Changing a helical minibinder against a bacterial MaoC-like protein

A histidine sits at the end of a β-strand on the target, just before a short loop. Around it lies a patch of sheet where valines mix with polar and charged side chains. The target is a bacterial MaoC-like domain-containing protein, possibly just one domain of it, and the binder is a helical protein of 90 residues. All structures and binding effects described here are computational predictions, with no experimental measurements behind them.

Target sequence: MILGQEFTVDFQISEKIYSGFINIFDDRNALHISDEYARSKGFESRVMHGNILCGFLSRFVGELLPVENTVIHSIAINFRNPCYLEEVVTLKARVEEVHESVSVYVFKFSFIIGSRTAATGNLQIGLLK

Starting binder sequence: NNNNAGSPAGRRARLEEERSDLQFRVSNFRRLLQYLRARLARLRRQLRAAGGDDPELKRQIAETEKAIRDAQAYLASVQRRLADVEKQLA

Folding the sequences together gives this model.
């Protein structure tokens, strides 16, 4: 990977992913499981758990990069706007720094749904020997 | 960009984002240096146990020393920029 290289990847917030997170981690806050509750608080419908975006980052780093032996060192993520069931969220990630002597890459990333930004942040990864 | 980048509020928002980005790098490279220093200590013990004449261990030690120097130089540069950004936000 080279400095300034850009990646664009679409992820669908499918029922499988949405329900899977609830069932595995048991976060059943009414905001995530009740459309009526979420609407009463000014949202369109049930709000996706923000941490699912880190699951998409994990897949991006582990499966979708053109390099092998990746490991996530750190994620810093800021949640900007809600995501909803069945939406397609687009990851846009740019290689901001390349540190060859320590085998480290730093990305700046955004998750986008149409015209709104769901989240932004920084991602540092390393390559294992 | 869409935050009135030329205004005082837009300039402050950019500086705050930059501070956050720099703090991320400082934290990560401090941890990376801890790992590299521990690795260097392990390699030096292995070389001593091997009688001091193992070309592969010597190569790995030199690589690790370079990585430490490069990471230290980068961390120092990031820390200087962070201090400057914090001064502008004061």
């Amino acid at each position: 990977m080279i400095l300034g290289q850009e990646f664009t990847v679409d992820f669908q917030i499918s029922e499988k992913i949405y329900s899977g997170f609830i069932n595995i981690f048991d976060d059943r806050n009414a905001l995530h499981i009740s459309d009526e509750y979420a609407r009463s608080k000014g949202f369109e419908s049930r709000v996706m758990h923000g941490n699912i975006l880190c699951g998409f980052l994990s897949r991006f780093v582990g499966e979708l990069l053109p390099v092998e032996n990746t490991v996530i060192h750190s994620i810093a993520i800021n949640f900007r706007n809600p995501c909803y069931l069945e939406e397609v969220v687009t990851l846009k990630a740019r290689v901001e720094e390349v540190h060859e002597s320590v085998s480290v890459y730093v990305f700046k990333f955004s998750f986008i749904i149409g015209s709104r930004t769901a989240a932004t942040g920084n991602l540092q990864i390393g390559l294992l020997k | 960009n869409n935050n009135n980048a030329g205004s005082p509020a837009g300039r402050r928002a950019r500086l705050e984002e930059e501070r956050s980005d720099l703090q991320f790098r400082v934290s990560n490279f401090r941890r990376l240096l801890q790992y590299l220093r521990a690795r260097l200590a392990r390699l030096r013990r292995q070389l001593r146990a091997a009688g001091g004449d193992d070309p592969e261990l010597k190569r790995q030690i030199a690589e690790t020393e370079k990585a430490i120097r490069d990471a230290q130089a980068y961390l120092a540069s990031v820390q200087r920029r962070l201090a400057d950004v914090e001064k502008q936000l004061a």

At the start, the binder's first helix lies across the sheet. Its Glu17 and Asp21 pair with target Lys108, its Arg25 pairs with target Glu97, and its Phe24 and Asn28 meet the strands bearing target Ser74 and Gln124. Binder Phe29 and Leu32 touch target His99 and Val102, respectively. From the second helix, Asp70 reaches target Ser101, while Tyr74 meets target Glu97 and His99. Every change below is made in the binder, and each variant is built from, and compared with, the best design so far.

1. D21E + D70Y is predicted to strengthen binding. Binder Glu21 keeps the salt bridge to target Lys108 but gives up the aspartate's hydrogen bond to target Asn122. Where Asp70 reached only Ser101, Tyr70 hydrogen-bonds to target His99 and lies against His99, Ser101 and Val102. Binder Phe29 also gains contact with target Val102 and Val104. Fuller coverage of the loop may help, although this variant cannot separate the two changes. Both are carried forward.

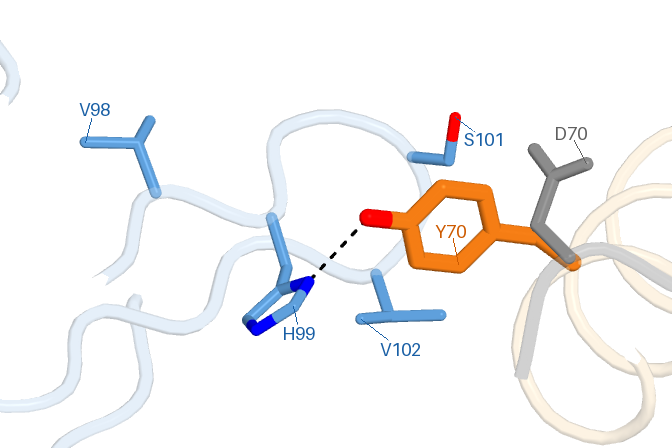
D70Y beside target His99, Ser101 and Val102, with the old side chain gray, the new one orange and target residues blue. These views use one predicted model apiece and draw its polar contacts as dashes; some don't hold up in repeat predictions, and the text doesn't count them.

2. With A67V, computed binding goes down sharply. Binder Ala67, on the second helix, only grazes target Ser101 and Val102, and the valine variant has no reliable placement on the target. Valine branches close to the backbone and suits a helix less well than alanine, which may matter here, but the slight original contact does little to explain the loss.

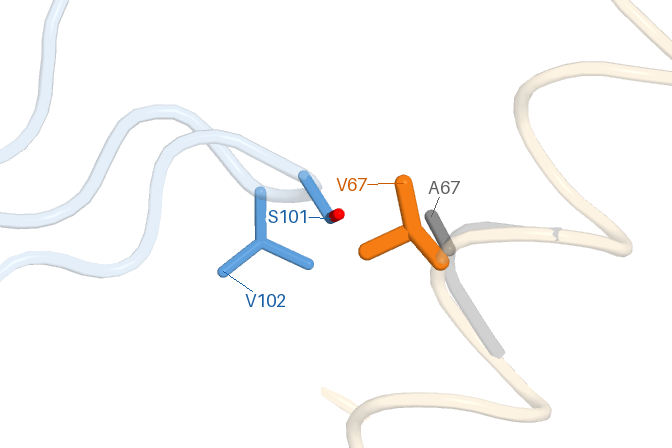
A67V near target Ser101 and Val102, with the variant laid onto the earlier design's pose.

3. R25F is expected to hurt badly. Binder Arg25 lies along target Glu97 and forms a salt bridge with it, whereas the phenylalanine variant finds no dependable binding position. An aromatic ring offers bulk but no positive charge or hydrogen-bond donor, so it probably leaves the target's carboxylate poorly partnered.

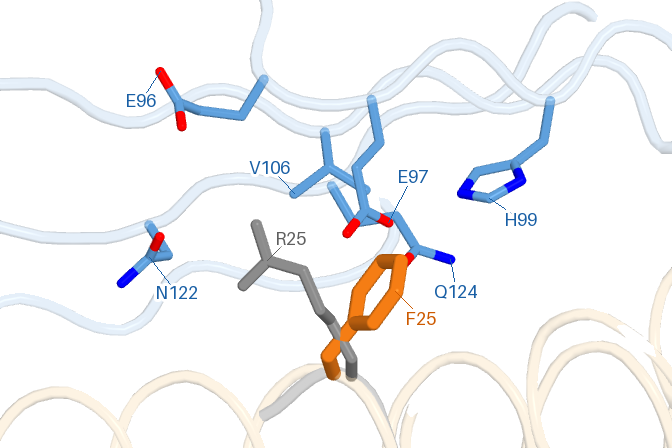
R25F near target Glu96, Glu97 and His99, with the variant laid onto the earlier design's pose.

4. The modelled interface deteriorates greatly with E21Q. Glutamine has nearly the shape of glutamate but no charge, and binder Gln21 merely brushes target Lys108 and Asn122. The salt bridge from position 21 disappears, as does the one from binder Glu17 to the same lysine. This suggests that an acid at 21 helps hold that stretch of helix against the target.

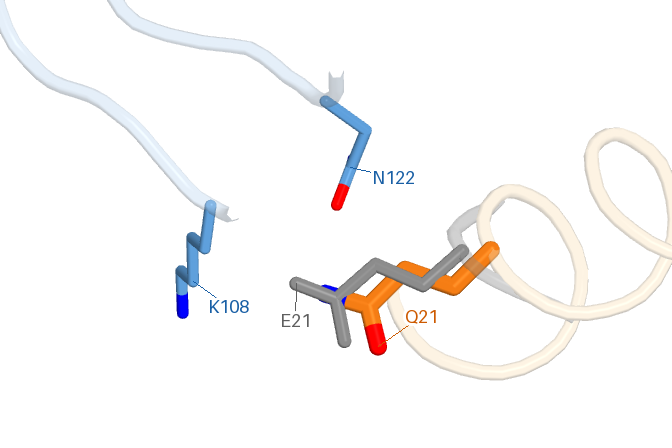
E21Q beside target Lys108 and Asn122.

5. R25E + Y70D is predicted to weaken binding severely. The binder had met target Glu97 through Arg25, and the His99 region through Tyr70; now it cannot be placed with any certainty. Glu25 would set one negative charge against another, a plausible cause, but Tyr70 is removed at the same time and the blame cannot be divided.

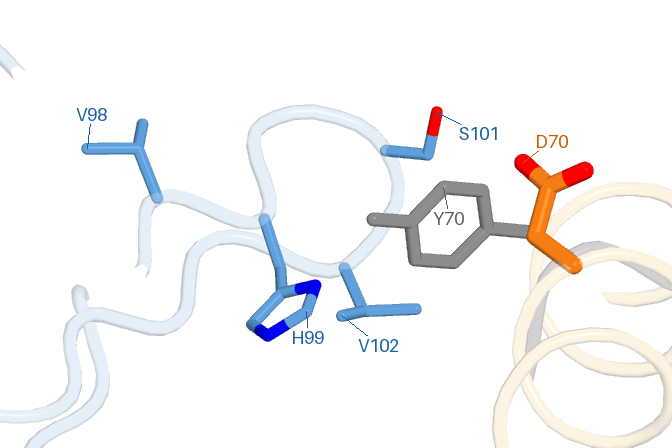
Y70D near target His99, Ser101 and Val102, with the variant laid onto the earlier design's pose.

6. For F24L + L36R, computed binding goes down steeply. Binder Phe24 had covered target Ser74, Ala76, Asn122, Leu123 and Gln124, while Leu36 only skimmed Val102. The binder now sits elsewhere, with Leu24 against target Asp10, Phe11, Gln12 and Val88, and with Arg36 touching target Pro66 and pairing with Glu68. Losing the ring may loosen the original site, or the arginine may favor the new one. Either way, a new salt bridge need not mean a better design.

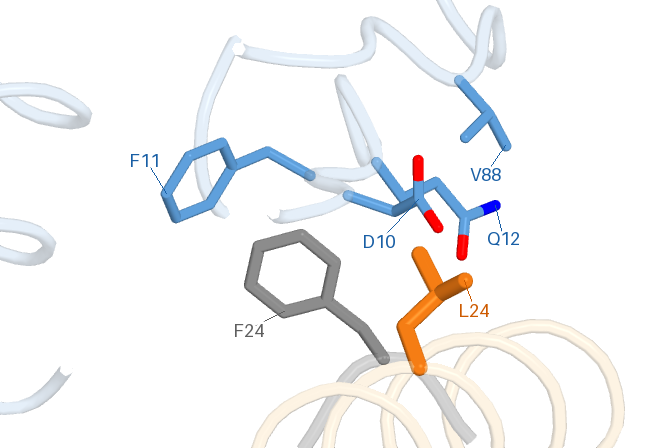
F24L with target Asp10, Phe11, Gln12 and Val88, the old binder laid onto the new pose.

7. Y74N is expected to hurt considerably. Binder Tyr74 hydrogen-bonds to target Glu97 and rests against both Glu97 and His99. Asn74 makes no lasting contact with the target, and the binder shifts to a different position. Asparagine can form hydrogen bonds too, but it probably lacks the reach and ring surface to do this job from the second helix.

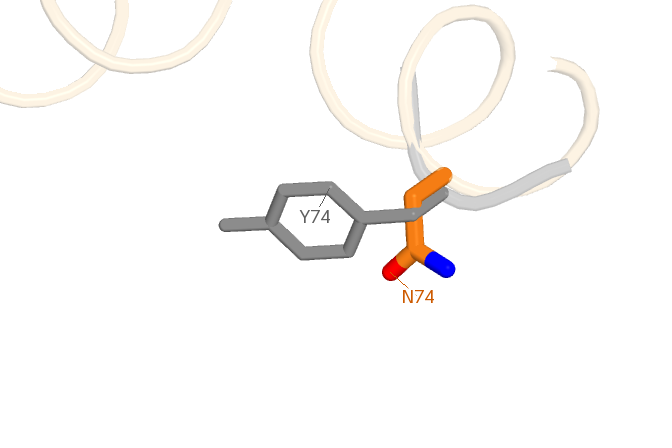
Y74N with the old binder laid onto the new pose and no target residue close enough to be drawn.

8. With F24W, the modelled interface improves. Binder Trp24 retains the phenylalanine's contacts with target Ser74, Ala76, Asn122, Leu123 and Gln124, extends to Val106, and adds a hydrogen bond to Ser74. Binder Glu21 gains a hydrogen bond to target Asn122, although binder Tyr74 no longer lies against Glu97. The indole, a broad ring with a hydrogen-bond donor, seems well matched to this partly polar stretch of sheet. Trp24 joins Glu21 and Tyr70 in the best design so far.

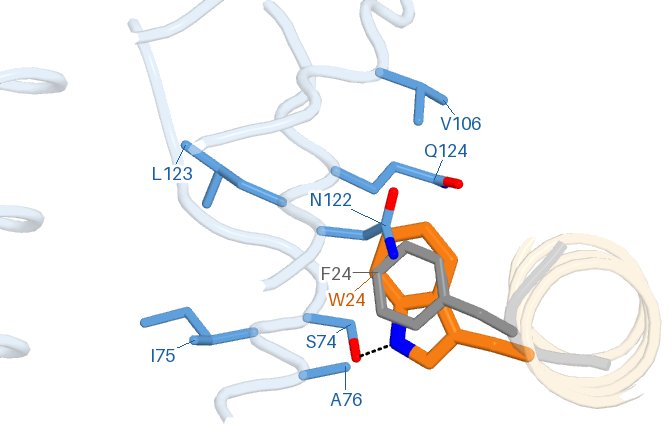
F24W among target Ser74, Ala76, Val106, Asn122, Leu123 and Gln124.

9. Y70D leaves computed binding about the same. The binder trades the tyrosine's hydrogen bond to target His99 and its wider loop coverage for the aspartate's hydrogen bond and contact with Ser101. The salt bridge between binder Glu21 and target Lys108 also goes, along with the contact between binder Phe29 and target Val102. The contacts do not explain why these losses cost so little. With Trp24 present, either residue appears to serve at 70, and Tyr70 stays.

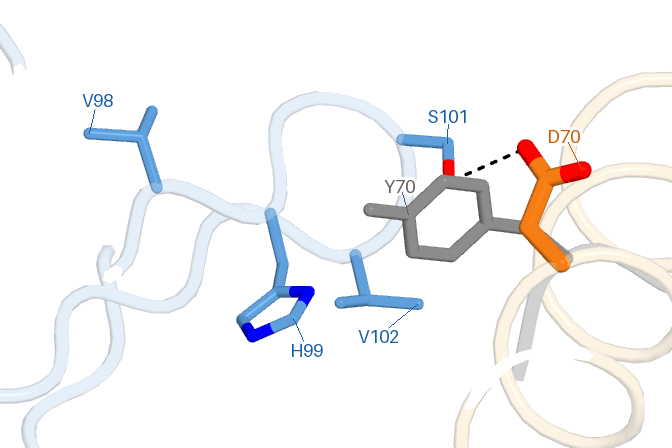
Y70D beside target His99, Ser101 and Val102.

10. W24Q + R25N is predicted to weaken binding greatly. Of the broad patch under Trp24, binder Gln24 touches only target Ala76. Asn25 hydrogen-bonds to target Glu97 but cannot replace the salt bridge. Binder Glu21 and Asn28 lose their hydrogen bonds to target Asn122 and Gln124, and binder Phe29 leaves Val102. Shrinking two adjacent side chains appears to loosen much of the helix, though the share of each is unknown.

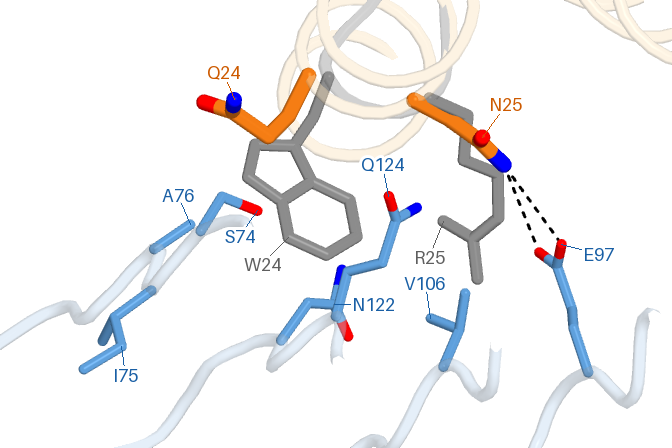
W24Q + R25N near target Ser74, Ala76, Glu97, Val106, Asn122 and Gln124.

11. The modelled interface deteriorates markedly with N28D + F29Y. Binder Asn28 had touched and hydrogen-bonded to target Gln124. In the altered binding position, Asp28 bonds to Asn122 instead and comes near the like charge of Glu97. Binder Tyr29 contacts target Glu97 and His99, without the phenylalanine's hold on Val102 and Val104. Charge repulsion and lost nonpolar contact are both possible causes.

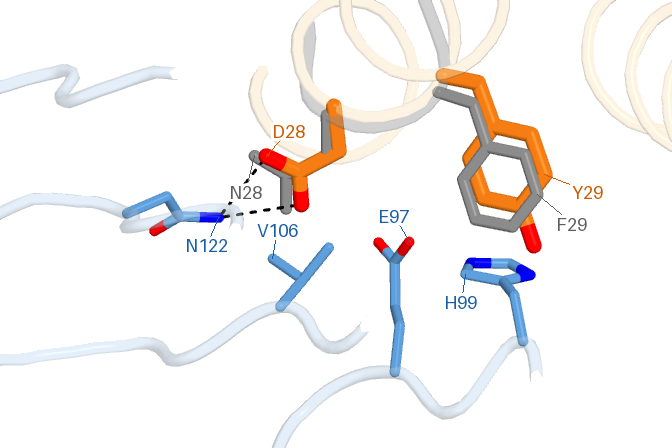
N28D + F29Y with target Glu97, His99, Val106 and Asn122, the old binder laid onto the new pose.

12. E21K sends computed binding far down. Binder Glu21 had paired with target Lys108 and hydrogen-bonded to Asn122, whereas Lys21 makes only glancing contact with target Glu96. Binder Phe29 also loses target Val102 and Val104. A positive charge is presumably unwelcome beside Lys108, and together with E21Q the result points to a preference for an acid here.

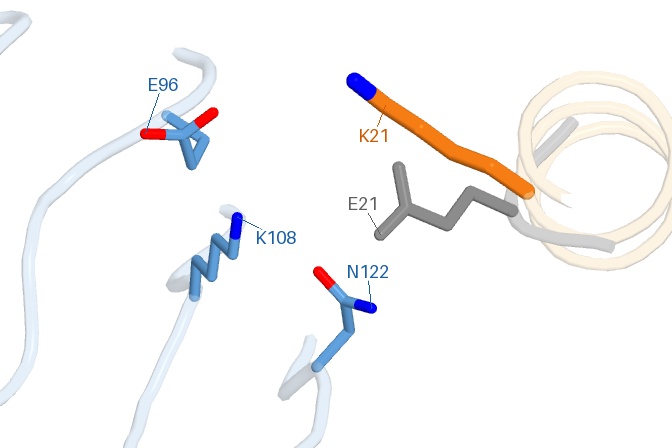
E21K near target Glu96, Lys108 and Asn122.

13. A67Q is expected to make little difference. Where alanine scarcely met the loop, binder Gln67 hydrogen-bonds to the backbone of target Ser101 and touches Val102. These contacts may only repay the cost of ordering a flexible side chain, and Ala67 is retained. Since glutamine fits, size alone is unlikely to explain the A67V result. Branching is a better candidate, although that change was made in an earlier design.

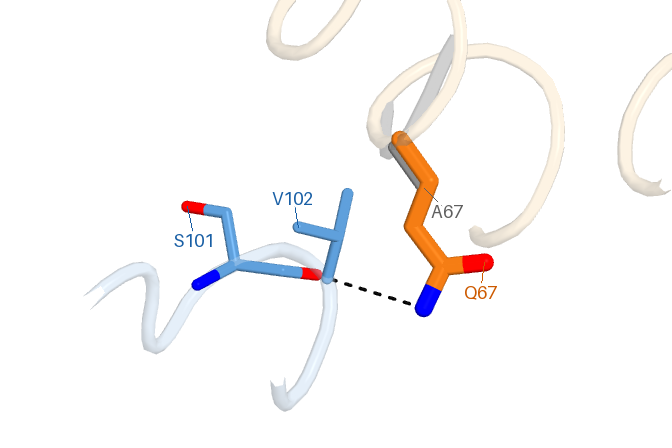
A67Q beside target Ser101 and Val102.

14. N28L is predicted to weaken binding substantially. Binder Leu28 lies against target Ser74 and Gln124 but cannot make the asparagine's hydrogen bond to Gln124. Binder Tyr74 regains contact with target Glu97, yet binder Glu21 loses its bond to Asn122 and binder Phe29 leaves Val102 and Val104. The polar target residues here seem to need a hydrogen-bonding partner more than extra nonpolar surface.

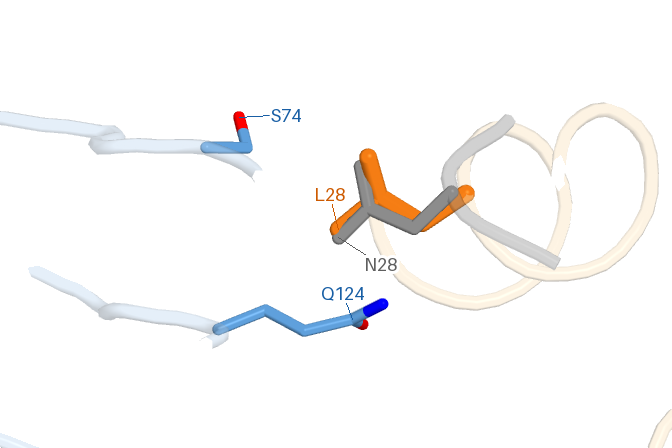
N28L beside target Ser74 and Gln124.

15. With R25Q + F29W, computed binding goes down. Binder Gln25 offers target Glu97 a hydrogen bond in place of the salt bridge. Trp29, despite its larger ring, keeps target His99 and Val102 but misses Val104, and binder Glu21 loses its bond to target Asn122. The loss is milder than in the other variants that replace Arg25, perhaps because glutamine is fairly long and polar, but neither change is tested alone.

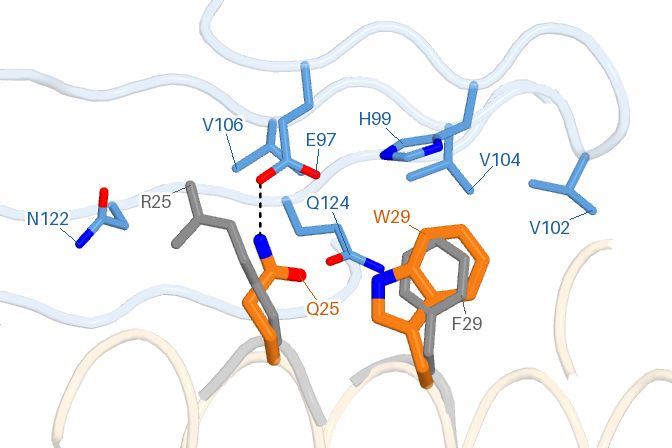
R25Q + F29W near target Glu97, His99, Val102 and Val104.

16. R25I is expected to hurt severely. With the arginine's salt bridge and contact with target Glu97 removed, the binder has no well-defined position on the target. Isoleucine, like phenylalanine, supplies only a nonpolar surface. These two single changes support the inference that binder position 25 needs a partner for the carboxylate.

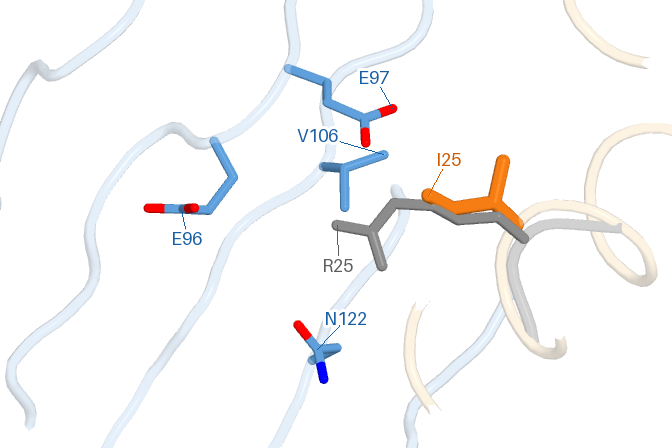
R25I near target Glu96, Glu97, Val106 and Asn122, with the variant laid onto the earlier design's pose.

17. For Y70F, the modelled interface deteriorates sharply. Binder Phe70 still covers target His99, Ser101 and Val102, but without the hydroxyl it loses the hydrogen bond to His99. Binder Glu21 also loses its bond to target Asn122. Aspartate is tolerated at 70 with no ring at all, so the useful feature is probably a hydrogen bond to this part of the target, whether to His99 or to Ser101.

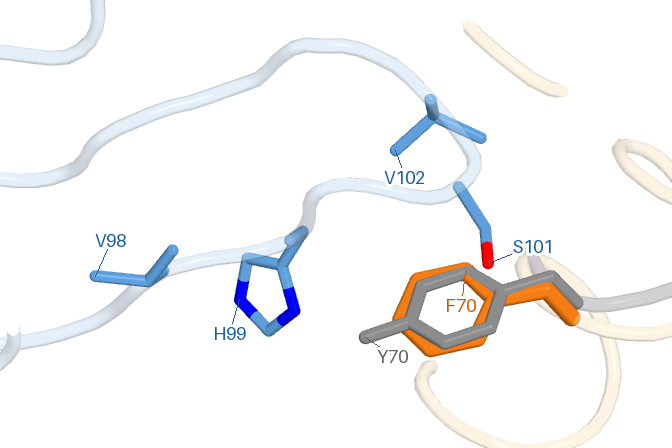
Y70F beside target His99, Ser101 and Val102.

The best design overall is variant 8, which carries D21E + F24W + D70Y. It is predicted to bind far better than the starting design, and its interface is modelled with confidence.

Final binder sequence: NNNNAGSPAGRRARLEEERSELQWRVSNFRRLLQYLRARLARLRRQLRAAGGDDPELKRQIAETEKAIRYAQAYLASVQRRLADVEKQLA

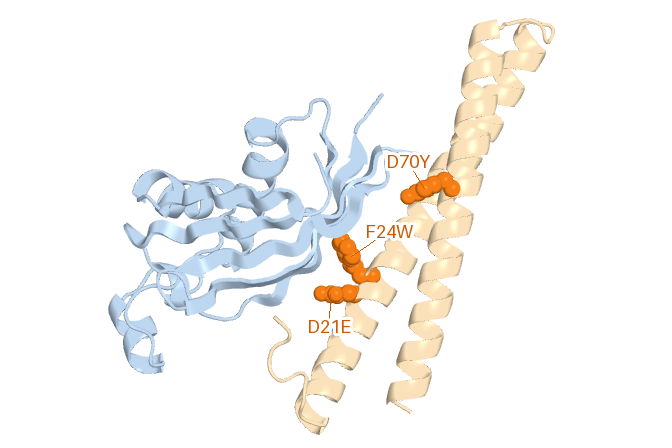
The whole final complex, with the target pale blue, the binder pale orange and the side chains that differ from the start as orange spheres.

Against this target, the predictions favor a first helix that matches the sheet's mixed chemistry. Binder position 21 prefers an acid facing target Lys108, and position 25 an arginine facing Glu97. Between them, position 24 does best with tryptophan, which spans the surface from target Ser74 to Val106 and Gln124. Position 28 favors asparagine, a neutral hydrogen-bonding partner for Gln124. Binder Phe29 and Leu32 supply nonpolar contact around target Val102, although Phe29 is changed only alongside other residues and Leu32 is never changed.

On the second helix, the predictions favor tyrosine at binder position 74, reaching target Glu97 and His99, and a hydrogen-bonding residue at 70, either tyrosine or aspartate. Position 67 accepts alanine or glutamine. They argue against valine at 67, a short asparagine at 74, a neutral or positive residue at 21, and purely nonpolar side chains at 25, 28 or 70. Added bulk is predicted to pay off where it comes with a polar group that the target can use.